Designing a minibinder against a Bacillus group-specific protein

The target is group-specific protein from Bacillus: MKVQRIQEKIDKLYYWDAWVTKLACDYFGDEVILIFKDGDDDVTLQFSGCYKIDFKHSMGYVKEKPIKTFTHEQLPYFLHDIEIGEIEKEGLKLYTCKIIMPPMNLEIWCKDIKIER

The starting binder is: FPKLREALRDGRFDEQFIAQARAYGAWYQDNGVVPKSREDFDVLLEALEVAARLRPDDENLRRSAAWLRARQ

Predicted complex (target, then binder):
Amino acid sequence: MKVQRIQEKIDKLYYWDAWVTKLACDYFGDEVILIFKDGDDDVTLQFSGCYKIDFKHSMGYVKEKPIKTFTHEQLPYFLHDIEIGEIEKEGLKLYTCKIIMPPMNLEIWCKDIKIER
Amino acid sequence: FPKLREALRDGRFDEQFIAQARAYGAWYQDNGVVPKSREDFDVLLEALEVAARLRPDDENLRRSAAWLRARQ
């Protein structure tokens, strides 16, 4: 398990305060994609083989319009913290990923994490 | 809060700055927690106070600033 190495790779992205532009689940949540801005570039975190997806969304203020009508430069979702860990469940080793990206808290347990630029 | 800190240092108070202050302020207030370090506390409070001055019609910014200030 390469938890520390993955955490170091994520930290090197210098993701703090980055605009989040996409959070999506495919295949009933077996895969999760998170995209955030790094200048003019997009960085993609892809979580695959997911065994737990816990997304909490709690908007603490009144939105002026539906989020789907916002441009990327208007989105109010920013990366605050990403913490990689590990868990073993019935002989299966999984990564845990805890993400604070106000107004959301995420927790994802998955088999693989890919970082694409 | 590196980008928020940079914006405060440089005086660059664009729409991104306002959105970050609003989102972070509301998040901390909703979760009933404060930033762990004094530096992060002060950065967030200053950002909220600046944002509230720049957007006086946004009561959420003012409320979040007051909420955090009371916990100094």
């Amino acid at each position: 398990m390469k938890v520390q190495r993955i955490q170091e790779k994520i930290d090197k992205l210098y993701y703090w305060d980055a605009w989040v532009t996409k959070l999506a689940c495919d295949y009933f949540g077996d895969e999760v994609i998170l995209i955030f801005k790094d200048g003019d570039d997009d960085v993609t975190l892809q979580f695959s083989g997911c065994y737990k997806i816990d997304f909490k969304h709690s908007m603490g203020y009144v939105k002026e319009k539906p989020i789907k009508t916002f441009t990327h430069e208007q989105l109010p979702y920013f990366l605050h913290d990403i913490e990689i860990g590990e868990i073993e469940k019935e002989g299966l080793k999984l990564y845990t990923c805890k993400i604070i990206m106000p107004p959301m808290n995420l927790e994802i347990w998955c088999k693989d994490i890919k970082i694409e630029r | 809060f590196p980008k928020l800190r940079e914006a405060l240092r440089d005086g660059r108070f664009d729409e991104q700055f306002i959105a970050q202050a609003r989102a972070y302020g509301a998040w901390y207030q909703d979760n009933g927690v404060v930033p762990k370090s004094r530096e992060d506390f002060d950065v967030l409070l200053e950002a909220l106070e600046v944002a509230a001055r720049l957007r006086p019609d946004d009561e959420n910014l003012r409320r979040s600033a007051a909420w955090l200030r009371a916990r100094q």

All structures and outcomes here are computed predictions, with no measurements behind them.

Problem. The starting binder, our first parent, has no reliable placement on the target. What would you expect from Phe1Tyr at its tip, with Ala26Leu and Trp27Ile in helix 2?

Solution. Expect weaker binding. This design cannot be placed either, so no contacts explain the loss.

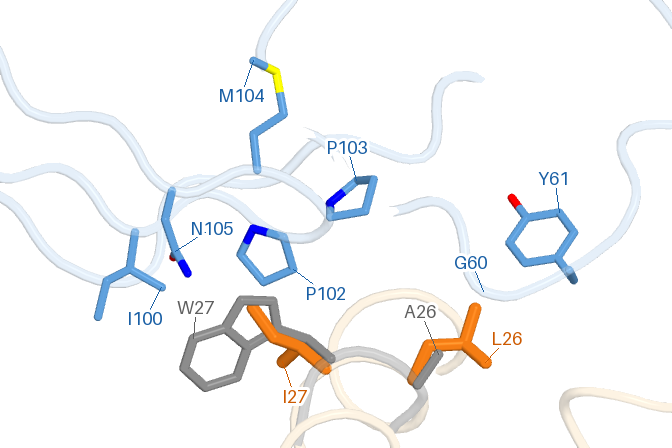
Trp27Ile and Ala26Leu, old side chains gray and new ones orange, with target Tyr61, Ile100 and Pro102 in blue. Dashes in these pictures mark polar contacts in a single prediction; the text goes by what most predictions agree on, which may be fewer bonds.

Problem. Would Pro2Glu in helix 1 and Gln16Leu in helix 2, neither site having established contacts, tighten or loosen the grip?

Solution. Neither, by prediction. The binding mode remains uncertain, and the parent stays.

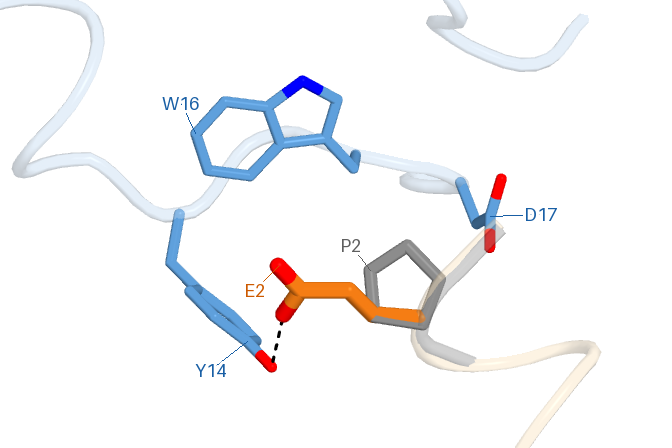
Pro2Glu with target Tyr14, Trp16 and Asp17.

Problem. Should we expect Gln20Met, in helix 2 of this unplaced parent, to change binding?

Solution. Yes, for the better, the prediction says. The binder now settles, with Met20 against target Asp17 and Phe78. A flexible, nonpolar side chain probably suits that aromatic ring better than an amide. This design becomes the parent.

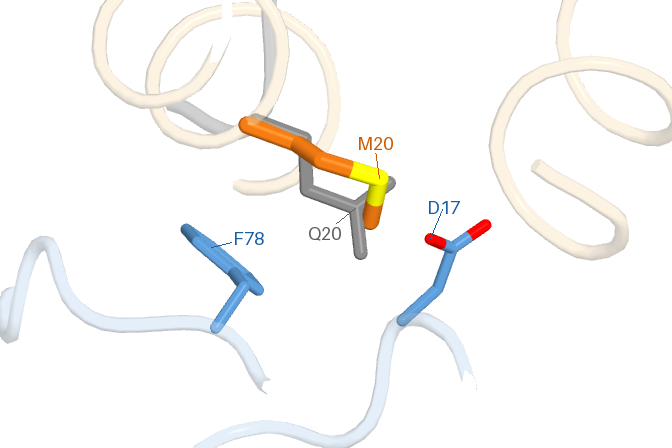
Gln20Met with target Asp17 and Phe78.

Problem. Good or bad for binding: Phe1Met with Ala23Ser? Binder Phe1 touches target His80, while Ala23, in helix 2, meets target Phe78 and Pro102.

Solution. Good, as modelled, and both are kept. Met1 still touches target His80. Ser23 keeps target Pro102 and hydrogen-bonds to the backbone of target Pro76. That small hydroxyl may explain the gain, though the paired substitutions leave the credit uncertain.

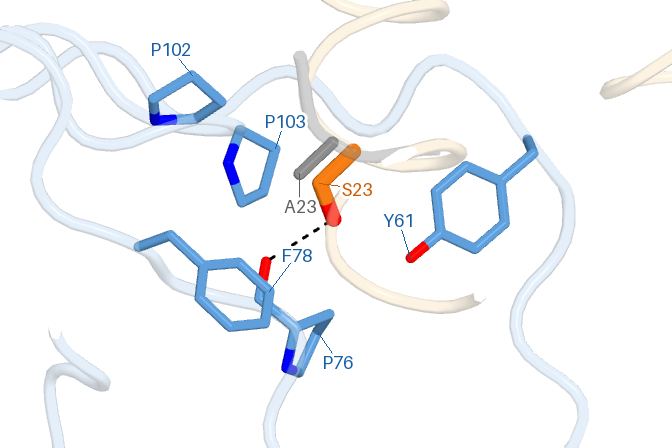
Ala23Ser with target Pro76, Phe78 and Pro102.

Problem. Binder Met20 rests against target Asp17 and Phe78. Is the Met20Glu design a weaker or stronger partner?

Solution. Much weaker, it appears from the prediction. Glu20 keeps both neighbours but brings a negative charge near target Asp17, which probably repels it. Binder Met1 and Ser23 also lose packing contacts.

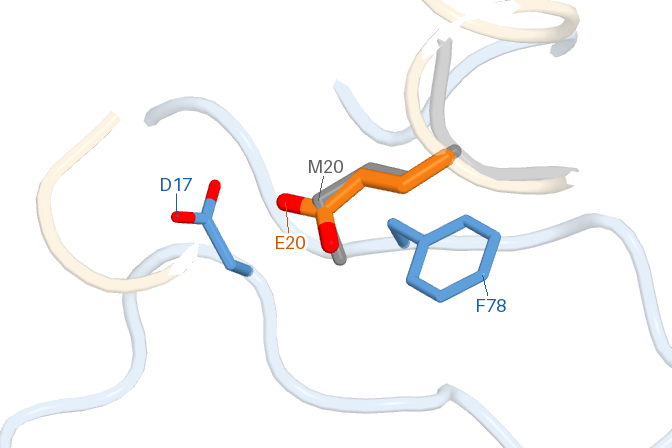
Met20Glu with target Asp17 and Phe78.

Problem. Binder Ala26 grazes target Gly60 and Tyr61, and Asn60, in helix 4, touches the same tyrosine. Suppose we introduce Ala26Lys and Asn60Val. What happens?

Solution. Binding is predicted to weaken. Lys26 meets target Gly60 and Val60 retains target Tyr61, so the contacts offer no clear explanation.

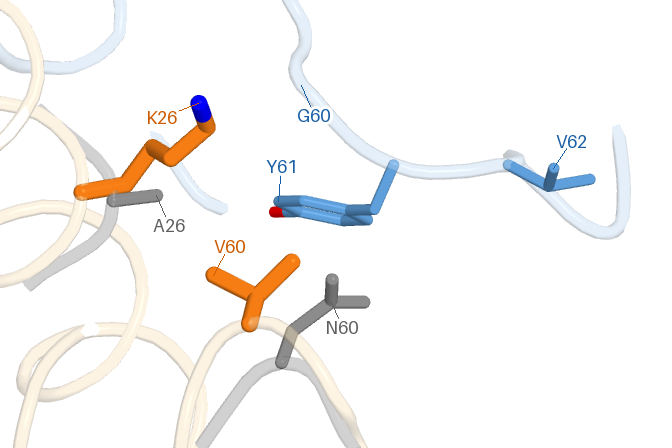
Asn60Val and Ala26Lys with target Gly60, Tyr61 and Val62.

Problem. Binder Ser23 bonds to the target's Pro76 backbone and touches its Pro102. What would you expect from Ser23Asp?

Solution. Expect far weaker binding. The binder no longer docks convincingly. Charged aspartate cannot donate a hydrogen bond as serine does, and is probably costly to bury among prolines.

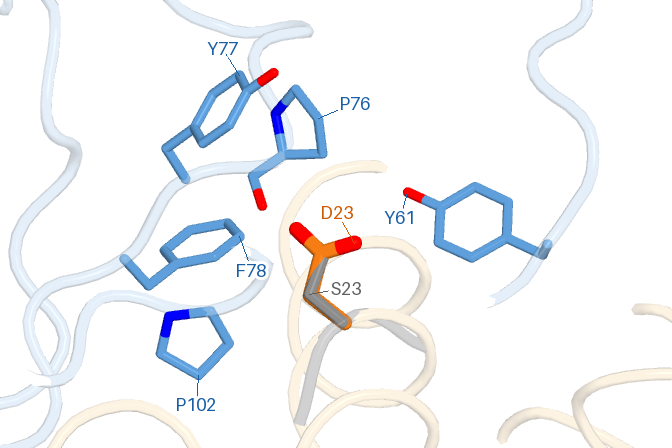
Ser23Asp, overlaid on the parent's pose, with target Pro76, Phe78 and Pro102.

Problem. Would Gln16Thr, Gln29Glu and Asn60Gln tighten or loosen the grip? Gln16 touches target Phe78, Gln29 has no lasting partner, and Asn60 touches target Tyr61.

Solution. Tighten it, by prediction, and this design becomes the parent. Thr16 adds target Trp19, Glu29 remains free, and Gln60 adds a hydrogen bond to the target's Val62 backbone. Binder Arg22 and Arg63 gain bonds to the target backbone at Val62 and Gly60, respectively, and binder Asp30 forms a salt bridge with target Lys56. Glutamine's longer reach may help, but no substitution is tested alone.

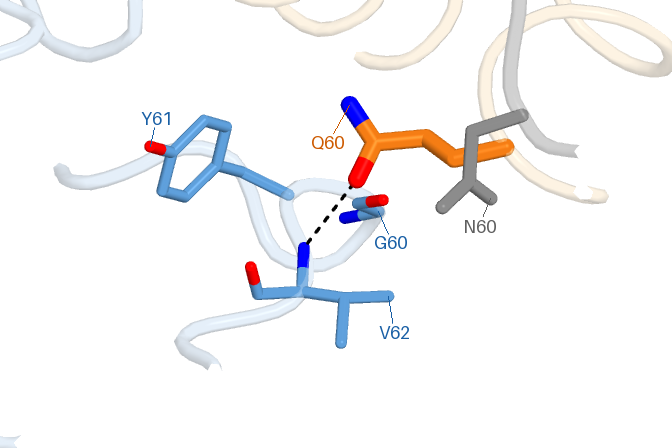
Asn60Gln with target Gly60, Tyr61 and Val62.

Problem. Should we expect Thr16Gln, Met20Gln and Ser23Ala to change binding? Thr16 touches target Trp19 and Phe78, Met20 target Asp17 and Phe78, and Ser23 the target's prolines 76, 102 and 103.

Solution. Yes, expect a large change for the worse. Gln16 keeps its neighbours and Gln20 hydrogen-bonds to target Asp17, but Ala23 cannot bond to target Pro76. Binder Tyr24 loses its bond to the target backbone, and Asp30 its salt bridge. Removing both methionine and the hydroxyl plausibly contributes.

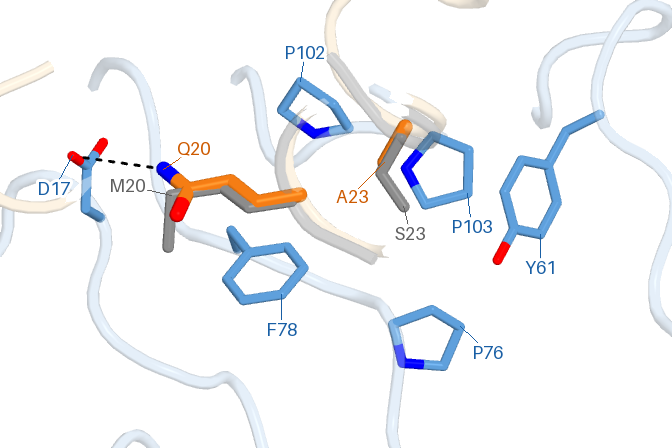
Ser23Ala and Met20Gln with target Asp17, Pro76 and Phe78.

Problem. Good or bad: Met20Leu, beside target Asp17 and Phe78, with Ser23Leu, among the three target prolines?

Solution. Very bad, as modelled. The binder shifts, putting Leu20 on target Pro76 and Leu23 on target Met59, Pro76 and Pro103. Serine's hydrogen bond is gone, and the added bulk may force the move.

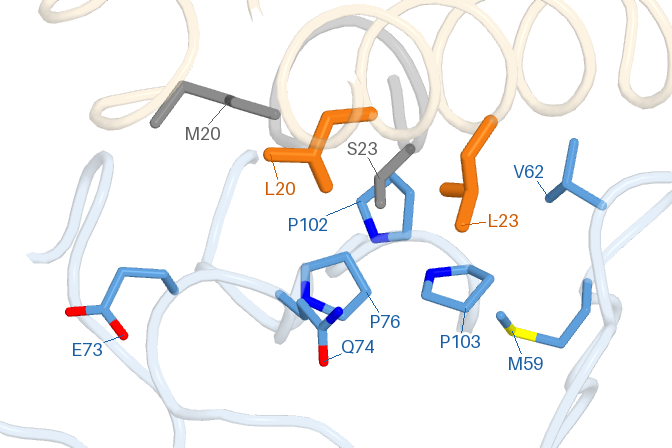
Ser23Leu and Met20Leu with target Met59, Pro76 and Pro103.

Problem. Binder Pro2 lies against target Trp16. Is the Pro2Arg design a weaker or stronger partner?

Solution. Far weaker, according to the prediction. Arg2 bonds through its backbone to target Asp17 and other hydrogen bonds appear, but the tryptophan contact goes, as does binder Leu4's bond to that aspartate. Proline's rigid ring probably both covers the tryptophan and shapes the start of helix 1.

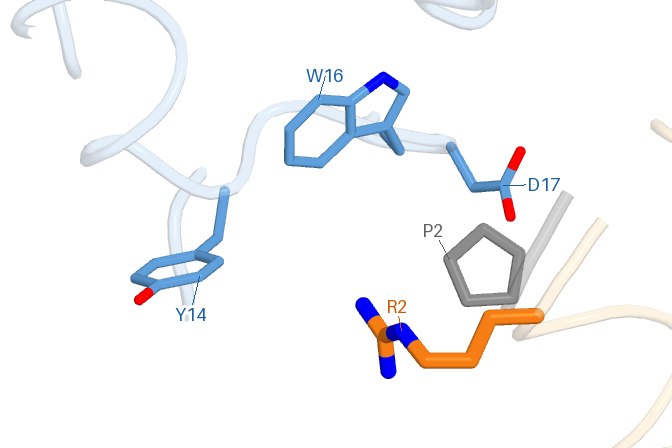
Pro2Arg with target Tyr14, Trp16 and Asp17.

Problem. Suppose we introduce Lys3Tyr, Arg22Tyr and Asp30Val. Lys3 bonds through its backbone to target Asp17. Arg22 hydrogen-bonds to target Tyr61 and Val62 and pairs with target Glu64, while Asp30 pairs with target Lys56. What happens?

Solution. Predicted binding weakens sharply. Tyr3 preserves the old contacts, but Tyr22 merely leans on target Tyr61, and Val30 on target Met59. Losing two salt bridges and arginine's hydrogen bonds is a likely cause.

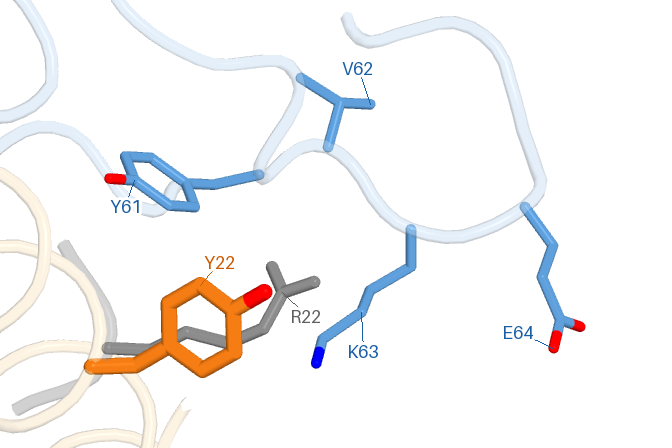
Arg22Tyr with target Tyr61, Val62 and Glu64.

Problem. What would you expect from Lys3Glu, Ser23Phe and Asp30Gln? The old residues meet the target's Asp17, its three prolines, and its Lys56 and Ser58, respectively.

Solution. Expect much weaker binding, with no dependable placement. Crowding at binder position 23, repulsion from target Asp17 and a missing salt bridge could each contribute.

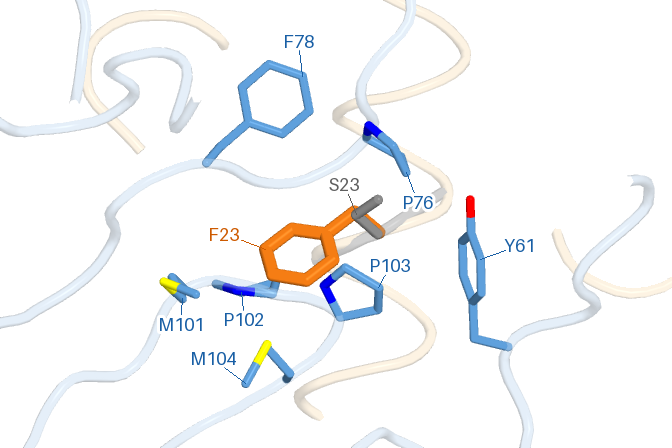
Ser23Phe, overlaid on the parent's pose, with target Pro76, Phe78 and Pro102.

Problem. Would Pro2Ala, Met20Gln and Gln60Asn tighten or loosen the grip? Pro2 meets target Trp16, Met20 target Asp17 and Phe78, and Gln60 target Tyr61 and Val62.

Solution. Loosen it greatly, the prediction says. Ala2 and Gln20 hydrogen-bond to target Asp17, but Ala2 misses the tryptophan, and the shorter Asn60 touches target Val62 without bonding. The new polar contacts apparently cannot repay these losses.

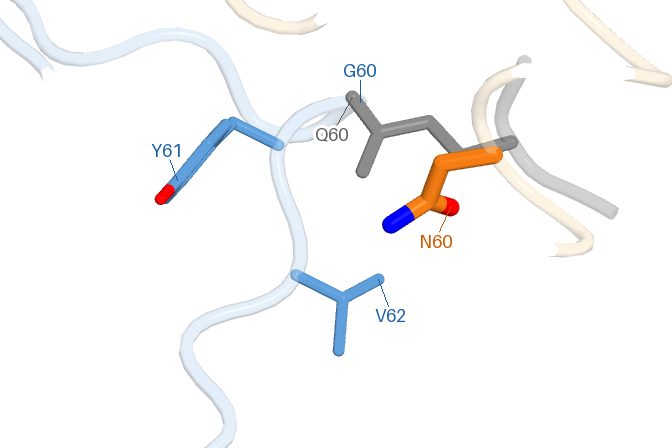
Gln60Asn with target Gly60, Tyr61 and Val62.

Problem. Should we expect Ser23Leu alone to change binding, given serine's bond to target Pro76 and contacts with target Pro102 and Pro103?

Solution. Yes, predicted binding is far worse. Leu23 touches target Tyr61, Pro76, Phe78 and Pro103 but makes no hydrogen bond, and binder Ala19, Arg22 and Ala26 each lose a contact. Leucine probably props the helix away from the surface.

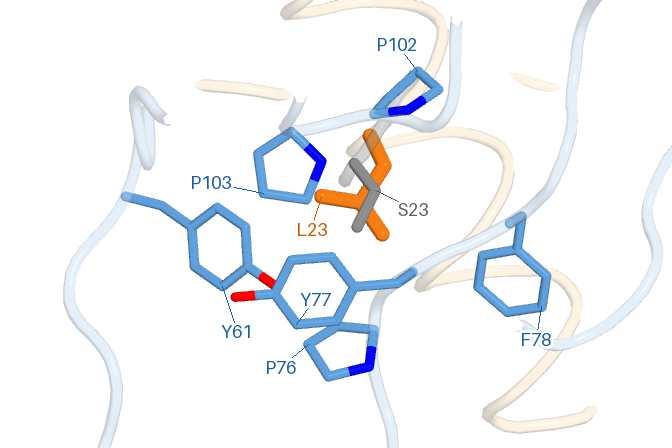
Ser23Leu with target Tyr61, Pro76, Phe78 and Pro103.

Problem. Good or bad: Ser23Val with Trp27Phe? Ser23 sits among the target prolines, while Trp27 covers target Ile100 and Pro102 through Asn105, hydrogen-bonding to that asparagine.

Solution. Very bad, as computed. Val23 touches target Phe78 and Pro102, and Phe27 reaches only target Ile100 and Pro102. Both hydrogen bonds vanish, along with binder Asp30's salt bridge. The missing donors and smaller ring may share the blame.

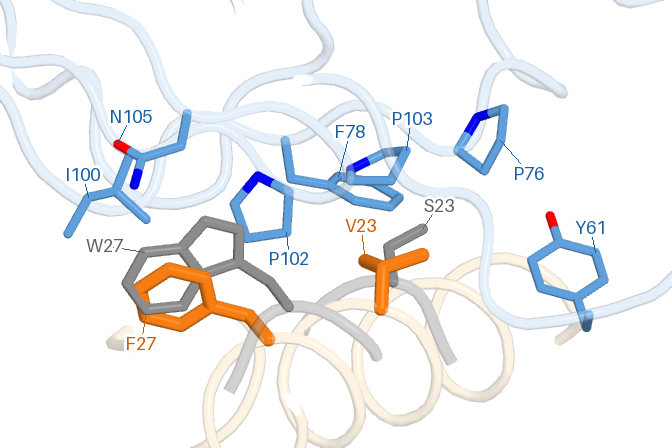
Trp27Phe and Ser23Val with target Pro76, Ile100, Pro102 and Asn105.

The best design carries Phe1Met, Gln16Thr, Gln20Met, Ala23Ser, Gln29Glu and Asn60Gln, and is predicted to bind far better than the start, with a confidently modelled interface: MPKLREALRDGRFDETFIAMARSYGAWYEDNGVVPKSREDFDVLLEALEVAARLRPDDEQLRRSAAWLRARQ

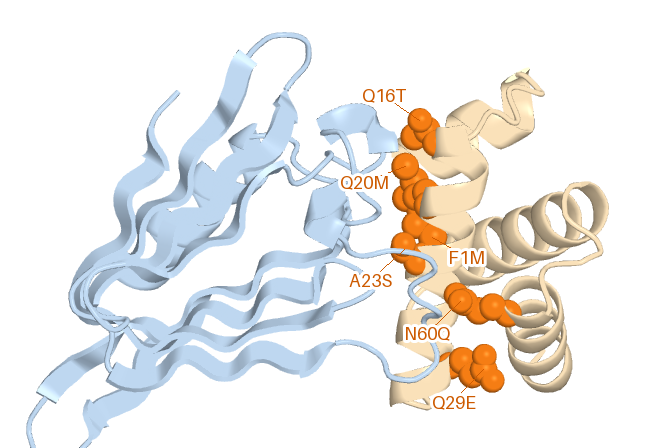
The whole complex, with the target pale blue, the binder pale orange and side chains that differ from the start as orange spheres.

The predictions favor an interface carried by binder helix 2. Position 20 suits a flexible, nonpolar methionine against target Phe78, and position 23 a small serine that bonds to the target's Pro76 backbone. Binder Tyr24, Trp27 and Tyr28 supply aromatic surface and hydrogen bonds, while Arg22 and Asp30 complement target Glu64 and Lys56, although none of these is tested alone.

At the edges, the predictions favor binder Pro2 against target Trp16 and, less certainly, binder Thr16 against target Trp19 and binder Gln60 reaching the target's Val62 backbone. They discourage negative charge at binder positions 20 and 23, bulk at 23, and trading the salt bridges for uncharged contacts.